Scientist: The target is a PPC domain-containing protein from the plant subfamily Amygdaloideae. Its sequence: MSTEGDPDPDAPTNTIPGASSSAASRPRGRPRGAKSKPKPPIIITQDTPNALTSHIFEVSSGSDIVDSVKTYATRRGRGVCVLSGSGAVTNVNLRQPATAVLPLGSSSPVMAMHGRFEILSLTGTCLPPPAPPEASGLALFLAGGQGQIVGGSVVGPLRASGPVILIVVSFANAACDRLPLEEEE

The starting binder, a two-helix miniprotein: NKQKLIIQLPHALINMLDIYKAKKILKIAKGPASRKFVEAHLEDFERKLKRTLKQVKRTWRELQ

Predicted complex (target, then binder):
Amino acid sequence: MSTEGDPDPDAPTNTIPGASSSAASRPRGRPRGAKSKPKPPIIITQDTPNALTSHIFEVSSGSDIVDSVKTYATRRGRGVCVLSGSGAVTNVNLRQPATAVLPLGSSSPVMAMHGRFEILSLTGTCLPPPAPPEASGLALFLAGGQGQIVGGSVVGPLRASGPVILIVVSFANAACDRLPLEEEE
Amino acid sequence: NKQKLIIQLPHALINMLDIYKAKKILKIAKGPASRKFVEAHLEDFERKLKRTLKQVKRTWRELQ
């Protein structure tokens, strides 16, 4: 049974970590395995075009973080997950979950936060079309005065006050591959 | 179909990260008001994760 012979079994098994900055990772502890390989039919050879790629974004002061991430995702046709954000934002609107009973008594689920706040946590997804808009969203926690914590889902623009650094990963349809690789350990 | 998973899986991953980060923030929250606030969001993230995982499981079965 001659499968497609000698695919590179040393395929860089891990150039996927979105950074692909594994510059020193030469394939060296990885012998090609033996000479004969009764391999199953399909080898996922390289998912590099569809692999996760990490990036560090800087969003300039005054710019809208939501729009910046959305523009990136749309231009690249890739989904983006924001894993981390650091810096400060100003004049944020935050949607509260239904279980967050606020003493406000108003039925408005959106809190307008005036002024400048430091980011404690920023996470979320941004999916390009054809995903529906509601499939994208950012969750944010902020440091308020006197050690208070405020947070919610971002509604409308999220303006950077000073530079904001995001750590993001982008991804495509990598999950569409079959992984038939039968291996023997 | 497969396009549903492309949306659902990243949401599941982000929901897990949301939970992790909310739990860390809860440990540094000062005062009962801040703790209640973070706890409410943590509950919401946990609810969203359960929903998303159910959707993933359903979508996966439909692909079989």

What is the site like?

Colleague: It is mostly beta strands, with nonpolar side chains such as L83, F141 and I149 beside polar T123 and T125 and a loop carrying Q96 and P97. All structures and outcomes here are model predictions, untested by experiment.

Scientist: Which way does predicted binding move with L to E at binder position 17 and K to T at 21?

Colleague: Sharply downward, with no reliable pose. Both original first-helix residues lie against target T123; L17 also touches L83, and K21 hydrogen-bonds to its backbone. Glutamate probably suits that nonpolar contact poorly, and threonine lacks lysine's reach.

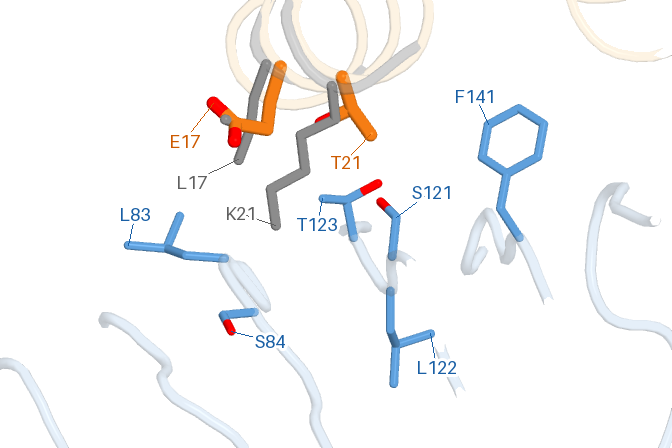
L17E and K21T overlaid on the earlier pose near target L83 and T123, with old side chains gray, new ones orange and target residues blue. In every panel, a dashed line is a polar contact in that particular model; some don't hold up in repeat predictions, and the text doesn't count them.

Scientist: Take L to I at position 9, I to H at 14 and A to M at 40. Stronger or weaker?

Colleague: Much weaker in the prediction, and the pose is uncertain. I14 nestles against target C81, G124 and T125, where polar histidine may fit badly. But A40, which meets target T99 and A100, also grows. L9 has no lasting contact.

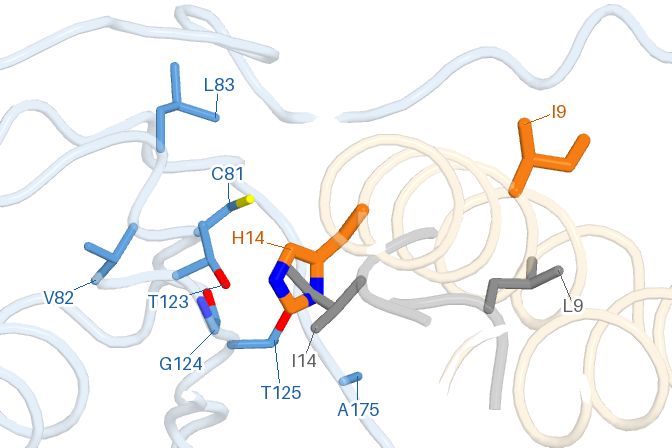
I14H and L9I near target C81, G124 and T125.

Scientist: Would K to V at position 21 with A to N at 29 be a gain or a loss?

Colleague: A large predicted loss, without a dependable pose. Binder A29 only grazes target I149, so losing K21's hydrogen bond to the L83 backbone is the likelier cause.

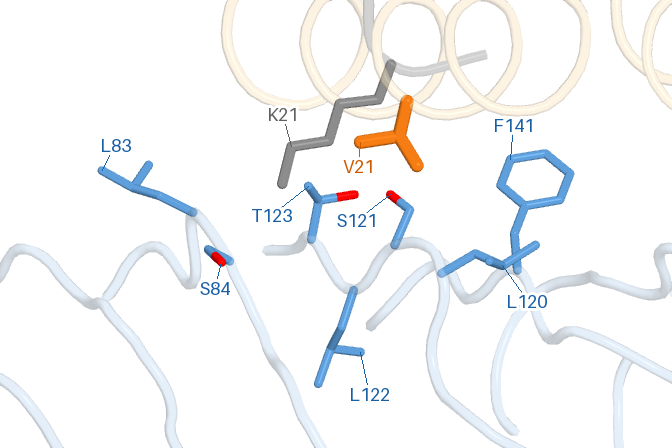
K21V overlaid on the earlier pose near target L83 and T123.

Scientist: Would I to K at position 6 and F to E at 45 hurt the binder's grip?

Colleague: Yes, the model expects weaker binding and cannot place the mutant confidently. I6 rests on target N173, and F45, in the second helix, covers A139 and F141. Either new charge could spoil that packing.

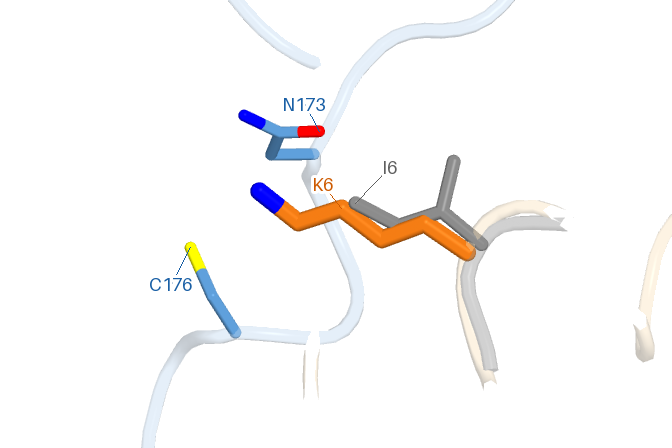
I6K overlaid on the earlier pose near target N173.

Scientist: Where does binding go with I to E at position 7 and K to N at 48?

Colleague: Downward, in a prediction with no trustworthy pose. Binder K48 hardly reaches target S153, whereas I7 leans on L127, an unlikely partner for glutamate.

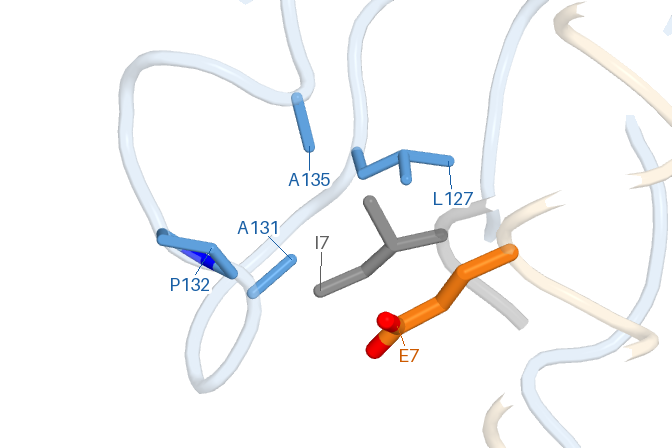
I7E near target L127 and A135.

Scientist: Stronger or weaker with I to L at position 7, L to Y at 17 and F to E at 45?

Colleague: Much weaker, as modelled, with the pose unresolved. Leucine is a mild swap, but tyrosine may crowd target L83 and T123, and glutamate again replaces the ring against F141. Their effects cannot be separated.

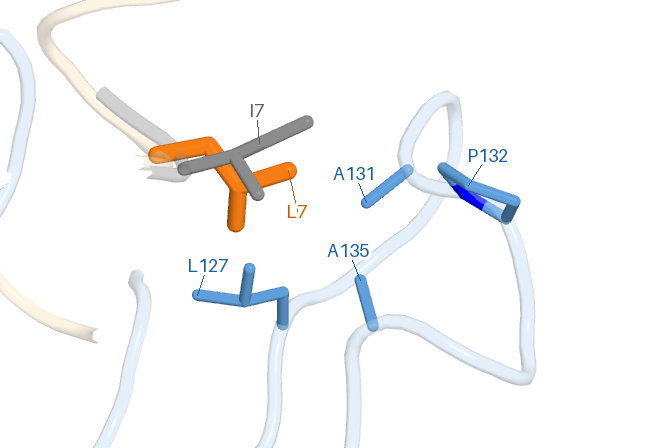
I7L overlaid on the earlier pose near target L127.

Scientist: Is I to A at position 7 with L to R at 17 a gain or a loss?

Colleague: A large predicted loss, again lacking a reliable pose. Alanine offers target L127 less surface, and arginine brings charge toward L83. The starting binder remains the working design.

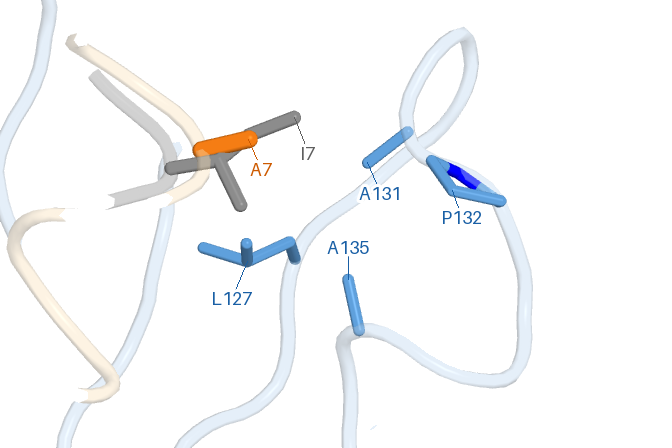
I7A overlaid on the earlier pose near target L127.

Scientist: Would F to N at position 37 and H to N at 41 hurt the grip?

Colleague: No, predicted binding improves greatly. In the second helix, F37 lies across target Q96, V150 and G151; N37 keeps the V150 contact and hydrogen-bonds to Q96 and the G151 backbone. N41 gives up histidine's bond to Q96 but retains P97, F141 and its own G151 bond. Small amides seem to suit this exposed backbone. Binder I28 and S34 also gain packing on I149, while V38 moves from I149 to F141. Both swaps enter the working design.

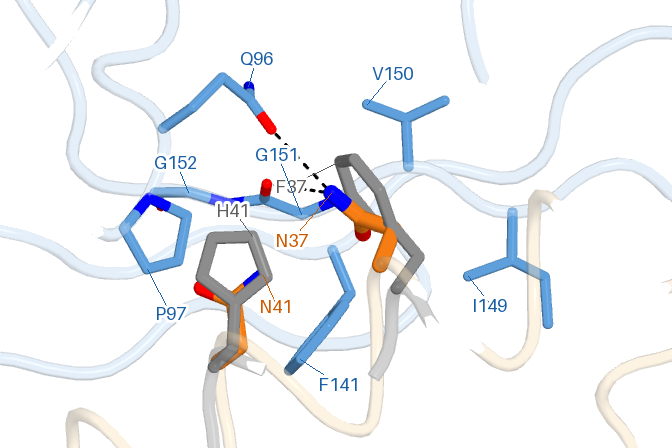
F37N and H41N near target Q96, P97, F141 and G151.

Scientist: Which way does binding move with G to D at position 31, D to Y at 44 and L to I at 63?

Colleague: Upward, by prediction. Y44 touches target P97 as aspartate does, but an aromatic ring plausibly packs better on proline. D31, in the binder's loop, just brushes target G147 and Q148, and position 63 has no stable contact before or after. Binder I25 gains target L120. No single swap can take the credit, and all three join the working design.

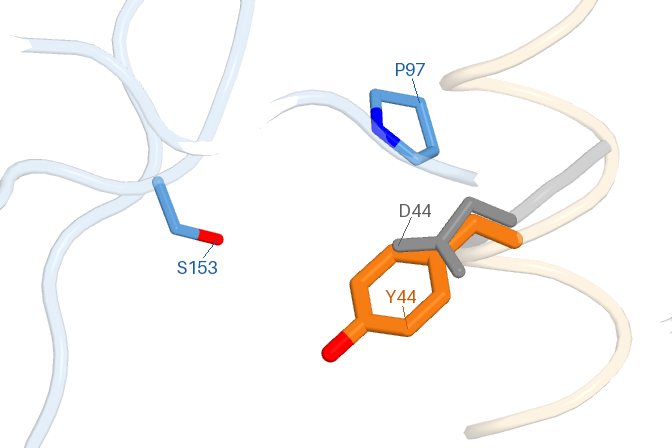
D44Y near target P97 and S153.

Scientist: Stronger or weaker with Q to K at position 55 and Q to N at 64?

Colleague: Neither; the predictions are about equal. Old and new residues alike lack steady contact with the target, so the working design stays.

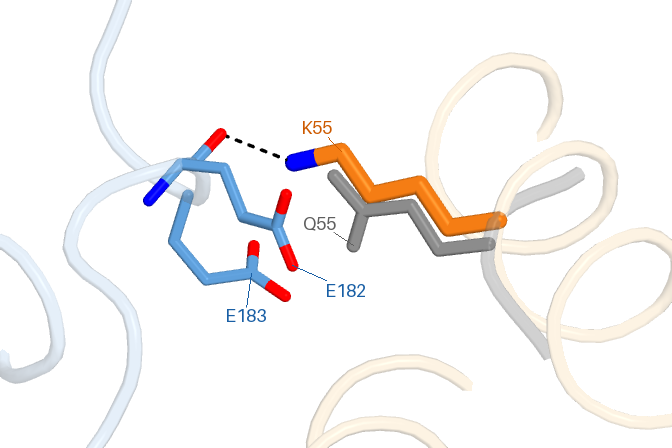
Q55K with target E182 and E183.

Scientist: Would V to L at position 38 with R to H at 47 be a gain or a loss?

Colleague: A predicted loss. L38 keeps target F141 and adds I149, but binder I28 loses I149, so the larger side chain may displace its neighbour. H47 also drops arginine's faint contact with target A98 and A100.

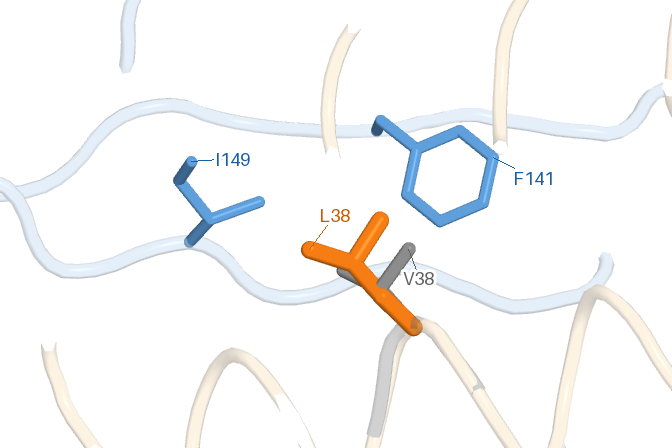
V38L near target F141 and I149.

Scientist: Would H to Q at position 11 and Q to K at 55 hurt the grip?

Colleague: No, modelled binding holds steady. Q11 loses histidine's packing on target T125 and L127 but preserves the hydrogen bond to the A135 backbone. Binder I14 picks up T125, perhaps compensating, and position 55 stays uninvolved. Neither swap is kept.

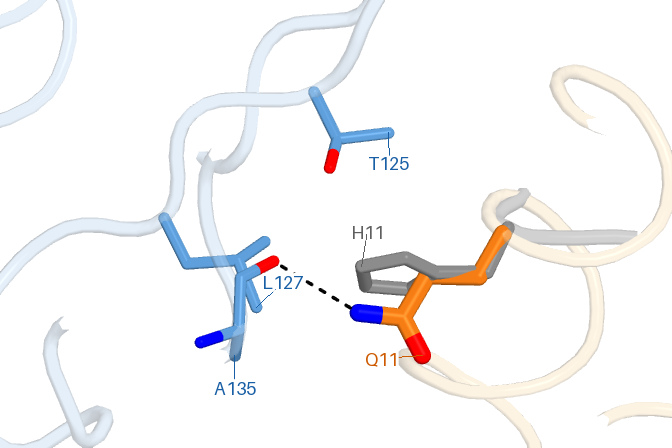
H11Q near target T125, L127 and A135.

Scientist: What direction does binding take with D to R at position 18 and A to Q at 22?

Colleague: Steeply downward, the model predicts. R18 keeps aspartate's hydrogen bond to target T123 and adds a backbone bond there and packing on A139. Q22, like alanine, touches F141. Yet binder I14, K21 and I25 lose C81, S121 and L120 respectively. The extra bulk may disturb the first helix's seating.

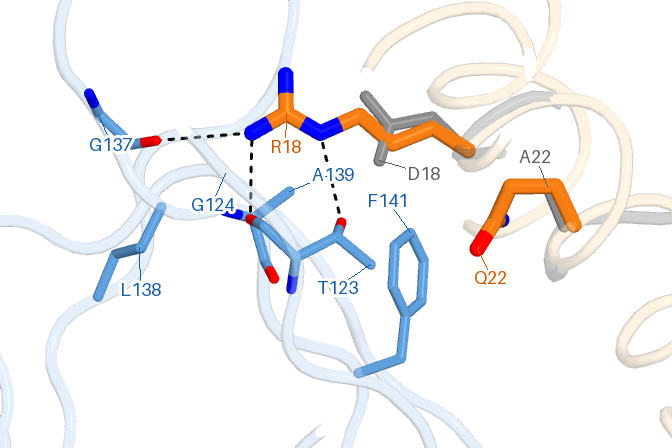
D18R and A22Q near target T123, A139 and F141.

Scientist: Stronger or weaker with K to E at position 2 and Q to N at 64?

Colleague: About equal in the prediction. E2 removes lysine's positive charge from beside target R178 but forms no lasting contact, and position 64 still has none. The working design stands.

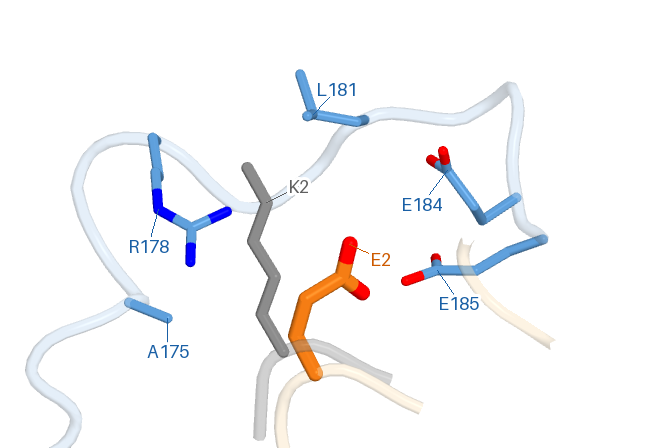
K2E with target R178.

Scientist: Gain or loss for K to E at position 2, H to Q at 11 and E to K at 39?

Colleague: Neither one, as computed, so none is kept. Here E2 does form a salt bridge with target R178, though a pairing at the helix tip may be worth little. Q11 retains the A135 bond, and position 39 makes no steady contact either way.

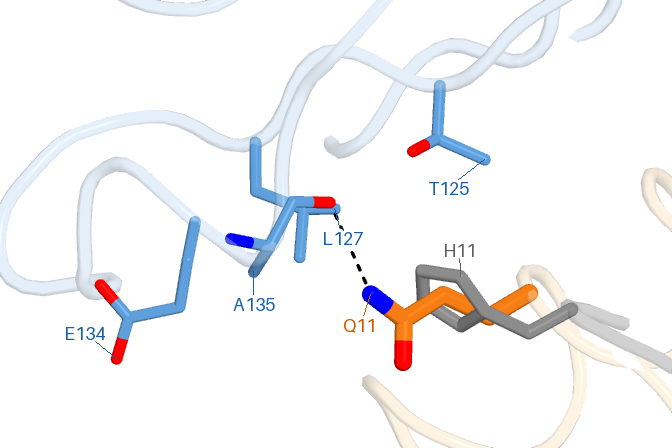
H11Q near target T125, L127 and A135.

Scientist: Would H to Q at position 11, N to I at 41 and R to Y at 47 hurt the grip?

Colleague: Yes, predicted binding weakens greatly, and the pose shifts. I41 still meets target P97, F141 and G151, but cannot make asparagine's hydrogen bond to the G151 backbone. Binder N37 also loses V150. With Q11 tolerated elsewhere, the missing bond is the leading suspect, although Y47 also gives up arginine's light contacts.

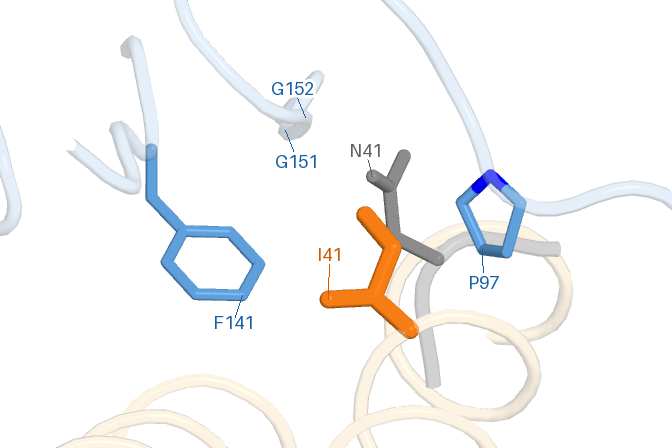
N41I near target P97, F141 and G151.

Scientist: Which way does binding move with H to Q at position 11 and E to K at 46?

Colleague: Nowhere; the prediction stays flat. Q11 again holds the target's A135 backbone while binder I14 gains T125, and neither residue at 46 engages the target. The working design is unchanged.

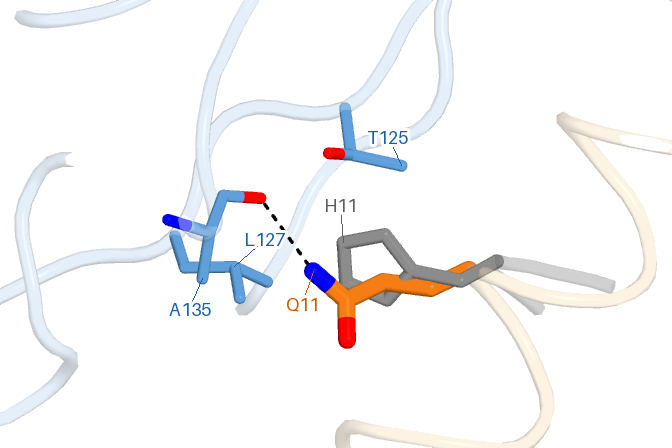
H11Q beside target T125, L127 and A135.

Scientist: Which design comes out best overall?

Colleague: The one with asparagines at 37 and 41, plus D31, Y44 and I63. Its predicted binding far exceeds the start's, with a confidently modelled interface. Its sequence: NKQKLIIQLPHALINMLDIYKAKKILKIAKDPASRKNVEANLEYFERKLKRTLKQVKRTWREIQ

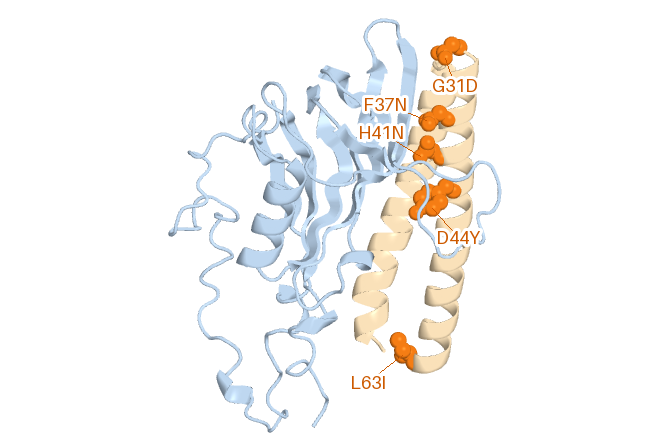
The final complex, with the target pale blue, the binder pale orange and side chains that differ from the start as orange spheres.

Scientist: So what does this target want from a binder?

Colleague: Most swaps come in groups, so single positions are inferences. On the first helix, the predictions favor nonpolar I14 and L17 against target C81 and L83, long K21 reaching the L83 backbone, and compact D18 and A22 at T123 and F141. Position 11 takes histidine or glutamine, both bonding to A135. Binder I25 and I28 cover target I149.

On the second helix, they favor asparagines at 37 and 41 bonding to the target's G151 backbone, modest V38 and aromatic F45 on F141, and probably tyrosine at 44 on P97.

They argue against charges at nonpolar positions 6, 7, 17 and 45, shortening K21, adding bulk at 18, 22 or 38, and losing the hydrogen bond at 41. Charge swaps at 2, 39, 46 and 55 make little predicted difference.